# Changes to a nanobody against a Spirochaetota histidine kinase

The target is a histidine kinase from Spirochaetota, possibly just one domain of it. The site lies mainly on its β-strands, where aromatic and charged side chains sit close together.

Target sequence: MHICIDDYLLDIVQNSFEADSSYVELAVDQTESRFTCTVRDNGKGMDAEVQKRVLDPFYTDGKKHAKRKVGLGLPFLNQACEACGGTFALHSEVGVGTTVEFSFNLAHLDAPPLGDLCATFVILLAHPLAKDFVIKRTIHTAKGSTGYRLDKQELEEVLGPLTTSGTLNLLKEYVASQEDDVRKYYVNPDAHKNKAPLSKQQEM

The starting binder is a 116-residue nanobody: EVKLVESGGGLVQPGGSLRLSCAASGSIFIGFPMGWYRQTPGKQRDLVADIQGLILTKYGDSVKGRFTISRDNTKNTVYLQMNSLKPEDTAVYYCYGEDYRDRKYWGQGTQVTVSS

This is the structural model for those sequences.
């Protein structure tokens, strides 16, 4: 079974939704060789003993894993990050919330593949427990950075509730277009802007 | 309520070093961006360095390699080690922090003056 980076994103953000959070933020920050994710929530948090248990690869909580039938857990994420020269950090405080930050060195042989980031963003934005939820996507080059922001509340104001197949198709198209824009910047940060007339002229 | 208190500014000769501290009071959420901006008269505040979450750091181009940001979560304090100081580093240095939905907090500023 091949576990992609987006599988870890899905698990970690779902943990934040399930922590009784009124606000969750996913930041996805990418350089040429490093892919860093930070998930922040203001949910119920964890005390020191719970933190030790959720980080213990030999400890299992049947309730948590039963909620997500595959359940990757924080120990597997930590191990995957370490295996490729990445990083992992956790900070949590009861009544305040939780932050998980993890990174993968994409140049490393053992780095997992990225997976389908856009599909993962759509799943998270449409998640039933998501309330105030924001995704920030940033790509850095030697010439600077670019990115986009996906704000669930703003998207629902424009598209309507993210509960119908029609609305979800519009969301998929929007997210894909946002990611395509940053990928064009990553490939050609110095290129002159391709204006809409050029895109119309080259409709192929 | 969040309050940010800077310390460690002062007068130093070119090539010297200073260490700034920014202590956060109240219930600041560790894992949100926290760091330093600086401002010279008549200009916008420029990023010096910040910690984006727990580990990821960013630096302004003019300070890379000379300045180092660090965080002590047990003291809720962010530090800026400034080495190889130049007259161009003369500015008011502001501690900066964020909370959820990009709510922003600023300290009162501390003066750093690099002069021979």
């Amino acid at each position: 079974m091949h576990i992609c980076i987006d599988d870890y994103l899905l698990d970690i953000v779902q943990n934040s939704f399930e922590a009784d959070s009124s606000y969750v933020e996913l930041a996805v920050d990418q350089t040429e060789s490093r892919f860093t994710c930070t998930v922040r929530d203001n949910g119920k948090g964890m005390d020191a003993e719970v933190q030790k248990r959720v980080l213990d690869p030999f400890y299992t909580d049947g309730k948590k894993h039963a909620k997500r039938k595959v359940g990757l857990g924080l120990p597997f994420l930590n191990q995957a990050c370490e295996a490729c020269g990445g990083t992992f950090a956790l900070h949590s405080e009861v009544g305040v919330g939780t932050t998980v930050e993890f990174s993968f060195n994409l140049a490393h042989l053992d780095a997992p593949p990225l997976g389908d980031l856009c599909a993962t963003f759509v799943i998270l934005l449409a998640h039933p427990l998501a309330k105030d939820f924001v995704i920030k996507r940033t790509i850095h080059t030697a010439k600077g950075s670019t990115g986009y922001r996906l704000d669930k509340q703003e998207l629902e104001e424009v598209l309507g509730p993210l509960t119908t197949s029609g609305t979800l198709n519009l969301l998929k198209e929007y997210v894909a277009s946002q990611e395509d824009d940053v990928r064009k910047y990553y490939v050609n940060p110095d290129a002159h802007k391709n204006k809409a007339p050029l895109s119309k002229q080259q409709e192929m | 309520e969040v309050k940010l208190v800077e310390s460690g500014g002062g007068l130093v000769q070119p090539g010297g070093s200073l260490r700034l501290s920014c202590a956060a009071s109240g219930s600041i959420f560790i894992g949100f961006p926290m760091g330093w901006y600086r401002q010279t008269p008549g200009k916008q505040r420029d990023l010096v360095a910040d910690i984006q979450g727990l580990i990821l750091t960013k630096y302004g181009d003019s300070v890379k390699g000379r300045f180092t940001i660090s965080r002590d979560n047990t003291k809720n304090t962010v530090y800026l080690q400034m080495n190889s100081l130049k007259p161009e580093d003369t500015a008011v240095y502001y501690c900066y922090g964020e909370d959820y939905r990009d709510r922003k907090y600023w300290g009162q500023g501390t003066q750093v003056t690099v002069s021979s």

Numbering runs sequentially along each chain, not by an antibody scheme. The structures and binding effects, however plausible, are computed and have not been measured. Each mutant is made from and compared with the parent, the best design so far.

## Y100F/R103K

In the binder's CDR3, Tyr100 rests against target Tyr23, while Arg103 has no steady partner. As a result of Y100F/R103K, predicted affinity is gained, and this mutant becomes the parent.

Phe100 keeps Tyr23 and adds target Asp41 and Asn42, and binder Phe29 now meets target His91. Lys103 remains free. The ring may settle better without its hydroxyl, though neither change is tested alone.

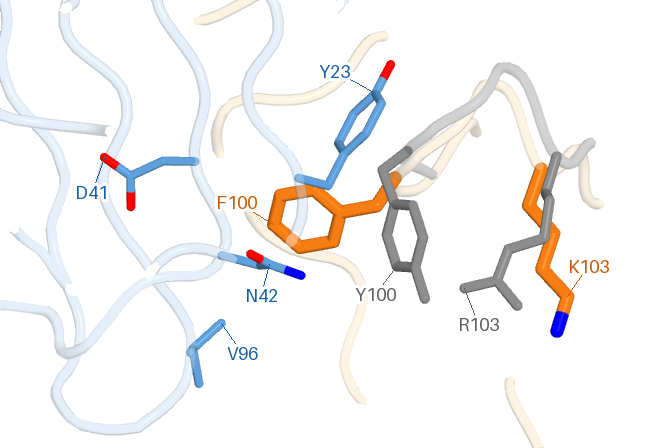
Y100F/R103K near target Tyr23, Asp41 and Asn42, with old side chains gray, new ones orange and target residues blue. Here and below, any dashes link polar atoms that lie close in one sampled model; a bond that most other predictions lack is treated as absent in the text.

## L56I/F100P

Leu56 in CDR2 touches target Thr36 and makes a backbone hydrogen bond to Glu101. Binder Phe100 lies against target Tyr23, Asp41 and Asn42. With both changes, binding would probably be severely compromised, so the parent stays.

Ile56 preserves the old contacts. Pro100 holds only Tyr23, and binder Phe29 loses target His91, Val96 and Gly97. Removing the aromatic ring is the likelier cause, but the pairing leaves this uncertain.

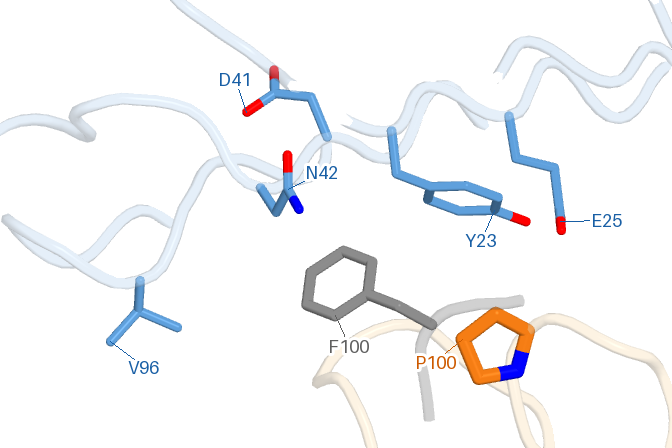
F100P with target Tyr23, Asp41 and Asn42.

## D102P

Asp102 in CDR3 forms a salt bridge with target Lys136, close to the like-charged Glu25. The D102P mutant's predicted binding falls far below the parent's, and it is dropped.

No reliable complex emerges. Proline removes the charge and restricts the backbone, and either could outweigh any relief from repulsion by Glu25.

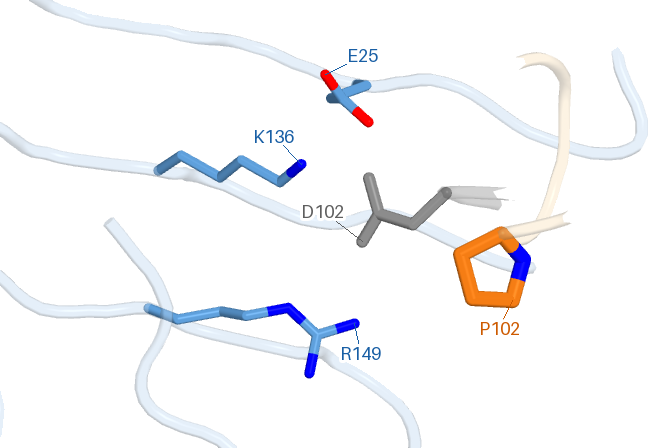
D102P with target Glu25, Lys136 and Arg149.

## P33K

The binder is altered at Pro33, a CDR1 residue that only grazes target Arg40. With lysine there, its predicted grip is greatly loosened, and the change is discarded.

The mutant cannot be placed with confidence. A positive charge near Arg40 could be unfavorable, as could losing proline's hold on the backbone.

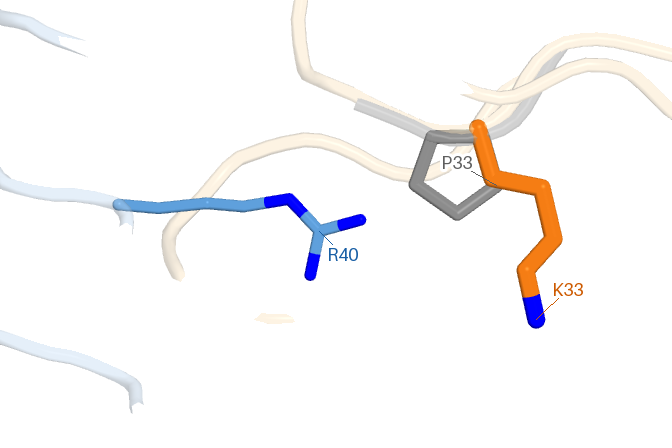
P33K laid onto the parent's pose, beside target Arg40.

## P33S

The same lightly contacting proline becomes serine. As a result, much of the predicted affinity is lost, and Pro33 stays.

The binding mode is again uncertain. Serine is small and neutral, so bulk and charge cannot explain both results. Proline more likely matters for shaping CDR1.

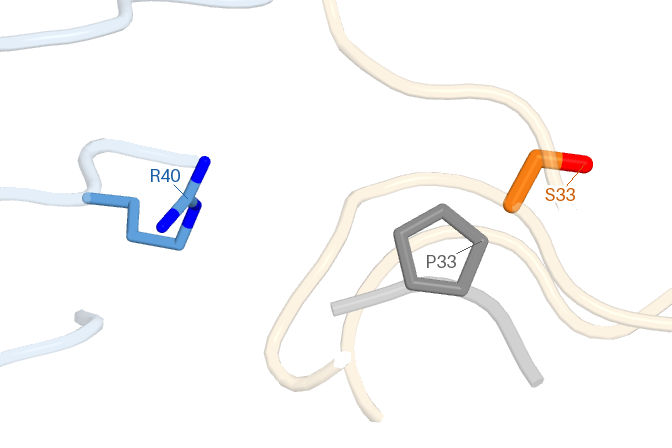
P33S beside target Arg40.

## K104H

Lys104 in CDR3 has no lasting target contact in this parent. If it were histidine, binding would probably be about the same, and the parent is retained.

His104 finds no partner either, which fits a position that contributes little in this pose.

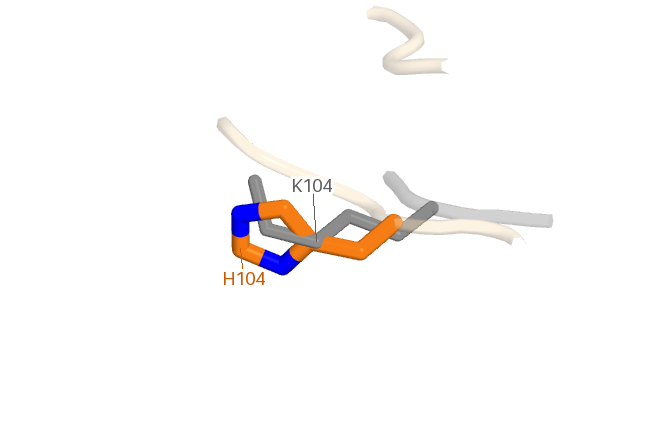
K104H, with no target residue close enough to draw.

## G31W

Gly31 in CDR1 hydrogen-bonds through its backbone to target Arg40. G31W is predicted to underperform the parent by a wide margin and is set aside.

No dependable pose is found. Where the backbone comes this close to the target, there is probably no room for an indole, and the loop may also need glycine's conformational freedom.

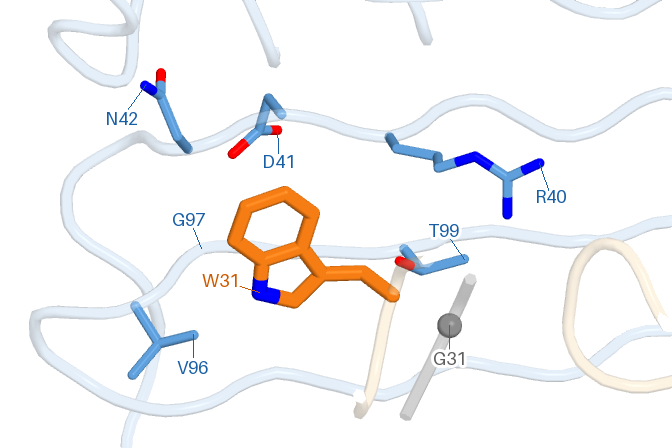
G31W among target Arg40, Asp41, Asn42 and Val96.

## I30L/L56F

Ile30 in CDR1 leans on target His91, and Leu56 in CDR2 touches target Thr36 and bonds to Glu101 through its backbone. The two changes loosen the modelled grip and are not kept.

Leu30 still meets His91. Phe56 spreads across target Thr36, Glu101, Phe102 and Ser103, but the backbone hydrogen bond disappears. The larger ring may pull CDR2 out of position, although Leu30 could share the cost.

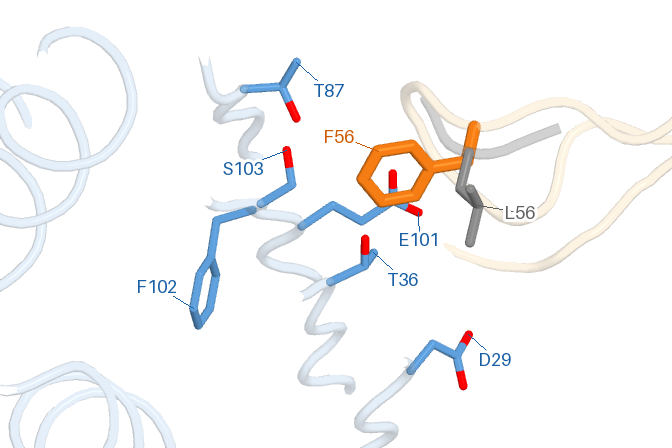
L56F with target Thr36, Glu101, Phe102 and Ser103.

## F100V/R101K

Binder Phe100 contacts target Tyr23, Asp41 and Asn42. Its neighbor Arg101 lies against target Tyr23 and Asp132 and forms salt bridges with Asp132 and Asp151, despite nearby Arg149. As a result of F100V/R101K, predicted affinity drops sharply, and the parent stands.

The mutant has no well-defined placement. Valine offers less surface than phenylalanine, and lysine keeps the charge without the flat guanidinium group. Either loss could be responsible.

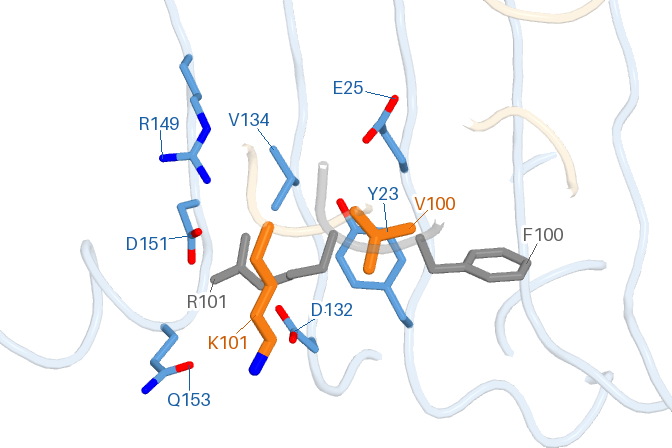
F100V/R101K with target Tyr23, Asp132, Arg149 and Asp151.

## R101I

Binder Arg101, the partner of target Tyr23, Asp132 and Asp151, now changes alone. With isoleucine there, binding would probably be badly compromised, so arginine stays.

The prediction settles on no convincing complex. A hydrocarbon side chain cannot form salt bridges, which suggests that pairing with the aspartates matters.

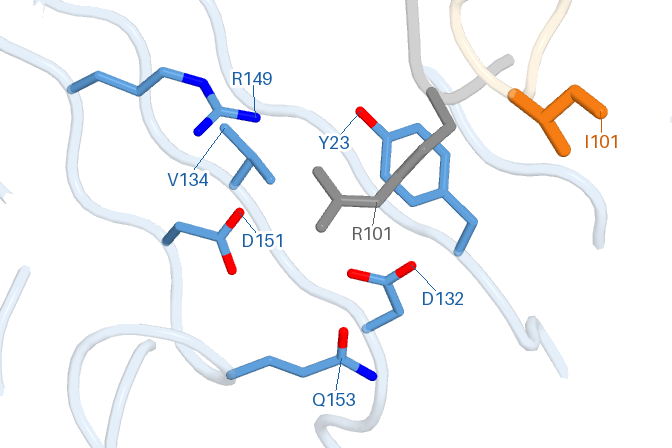
R101I laid onto the parent's pose, near target Tyr23, Asp132 and Asp151.

## F32L

Phe32 in CDR1 lies against target Arg40. The F32L mutant's computed binding trails the parent's by a long way, and the change is rejected.

Its position on the target is unresolved. An aromatic face can make a cation–π interaction with arginine, which leucine cannot, so hydrophobicity alone seems insufficient.

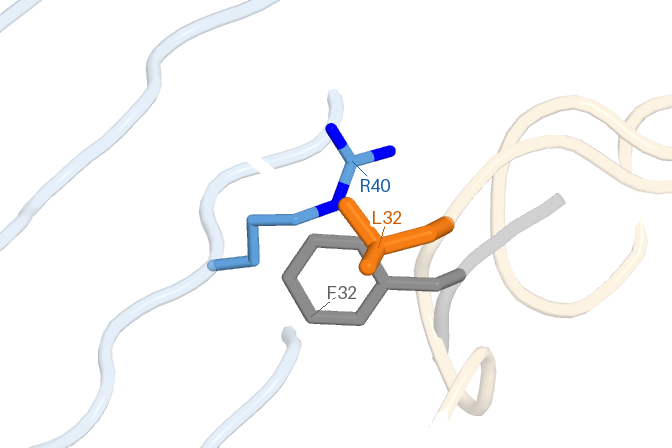
F32L beside target Arg40.

## R101L

The binder is altered by putting leucine in place of Arg101, which bridges to target Asp132 and Asp151. Its predicted grip is thereby much weakened, and the parent is unchanged.

Like the isoleucine mutant, it yields no trustworthy pose. The shared result points to the missing guanidinium more than to how the replacement branches.

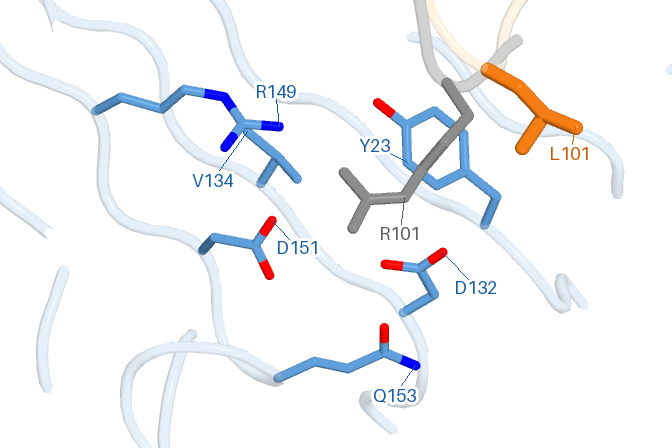
R101L laid onto the parent's pose, near target Tyr23, Asp132 and Asp151.

## Q52L

Gln52 in CDR2 makes a backbone hydrogen bond to target Arg40. As a result of Q52L, predicted affinity rises, and the change is carried into a new parent.

Leu52 keeps that bond, and binder Lys58 gains a hydrogen bond to target Ser145. The contacts do not clearly explain the gain, though leucine may help CDR2 settle.

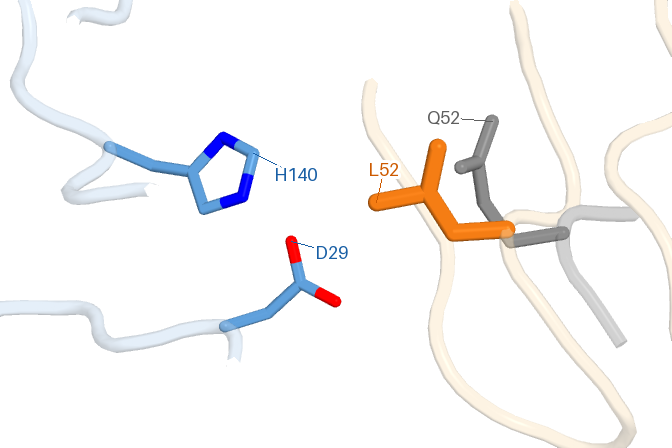
Q52L near target Asp29 and His140.

## K58I

Lys58 in CDR2 rests on target His140 and hydrogen-bonds to Ser145. If it were isoleucine, binding would probably be improved, so this mutant becomes the parent.

Ile58 keeps His140 and gives up Ser145, so that hydrogen bond appears dispensable. Binder Glu98 gains a salt bridge to target Lys136 while also nearing Glu25. A compact nonpolar side chain may cost less than lysine to bury against the histidine ring.

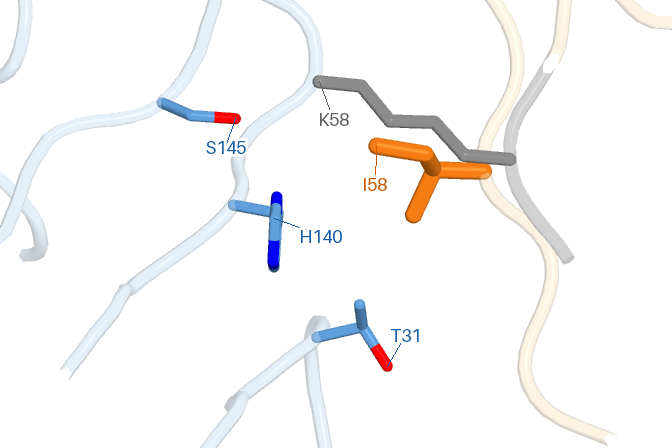
K58I with target Thr31, His140 and Ser145.

## I55H/R101Q

Ile55 in CDR2 sits against target Thr87, Ala89 and Glu101, with a backbone hydrogen bond to the last. Binder Arg101 now engages target Ser22, Tyr23 and Asp132. This mutant is predicted to bind far more weakly than the parent and is dropped.

No credible arrangement results. Glutamine cannot keep the Asp132 salt bridge, in line with the other Arg101 replacements. The effect of His55 cannot be separated from this.

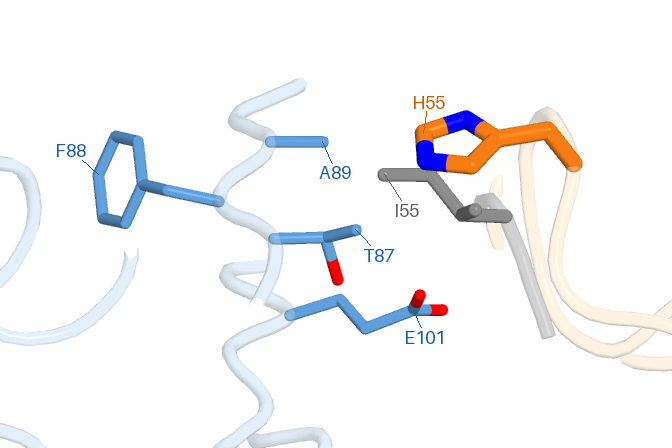
I55H laid onto the parent's pose, with target Thr87, Ala89 and Glu101.

## F29T/E98R

Phe29 in CDR1 covers target His91, Glu93, Val96, Gly97 and Thr98. Glu98 in CDR3 pairs with target Lys136, close to Glu25. With both changed, the predicted grip stays much as it was, and the parent is kept.

Thr29 only brushes Val96. Arg98 pairs with Glu25 but approaches the positive Arg40 and Lys136, trading one charge conflict for another. Binder Asp50 and Tyr96 lose target Lys200, and binder Lys104 loses target Glu203. Gains and losses may cancel, or these contacts may matter little.

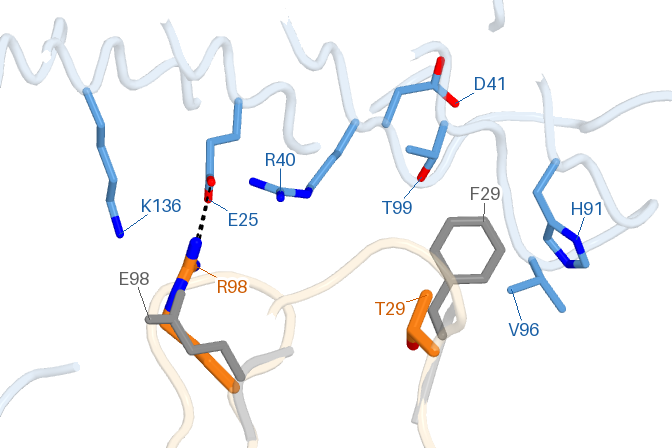
F29T/E98R with target Glu25, Arg40, His91, Val96 and Lys136.

## L52I

Binder Leu52 holds the backbone hydrogen bond to target Arg40. As a result of L52I, predicted affinity falls, and leucine stays.

Ile52 keeps the bond, but binder Arg101 loses its hydrogen bond to target Ser22, and binder Glu98 no longer sits near target Glu25. Leucine outperforms both glutamine and its own isomer, so shape probably matters here as well as hydrophobicity.

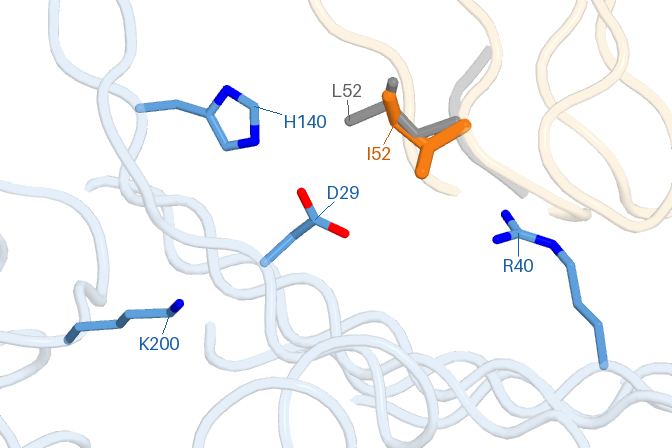
L52I with target Asp29, Arg40, His140 and Lys200.

## What this target wants from a binder

The best design carries Q52L/K58I/Y100F/R103K and is predicted, with a confidently modelled interface, to bind far better than the start.

Final sequence: EVKLVESGGGLVQPGGSLRLSCAASGSIFIGFPMGWYRQTPGKQRDLVADILGLILTIYGDSVKGRFTISRDNTKNTVYLQMNSLKPEDTAVYYCYGEDFRDKKYWGQGTQVTVSS

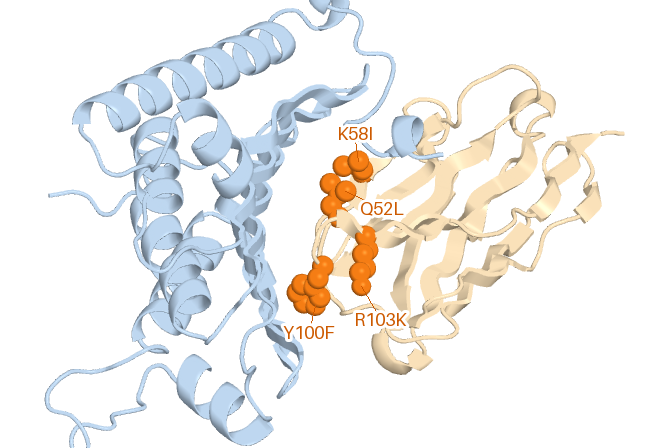
The final complex, with the target pale blue, the binder pale orange and side chains that differ from the start as orange spheres.

Around target Arg40, the predictions favor a CDR1 with glycine at 31, an aromatic ring at 32 and proline at 33. In CDR2, they favor leucine at 52 and isoleucine at 58, the latter against target His140. Binder Leu54, Ile55 and Leu56 provide aliphatic contacts and backbone hydrogen bonds to target Glu101, although none is tested alone.

In CDR3, they favor Arg101 reaching target Tyr23 and Asp132, and Asp102 pairing with target Lys136 and Arg149. Phenylalanine at 100 also appears suitable, on evidence from paired changes. Binder positions 29, 98 and 104 look more tolerant, and the contacts with the target helix around Lys200 are of uncertain value.

The predictions argue against bulk at 31, leucine at 32, replacing Pro33, β-branching at 52, removing the guanidinium at 101 and proline at 102. They also caution against judging a change by its direct contacts alone, since positions 33 and 52 affect predicted binding more than their side-chain contacts suggest.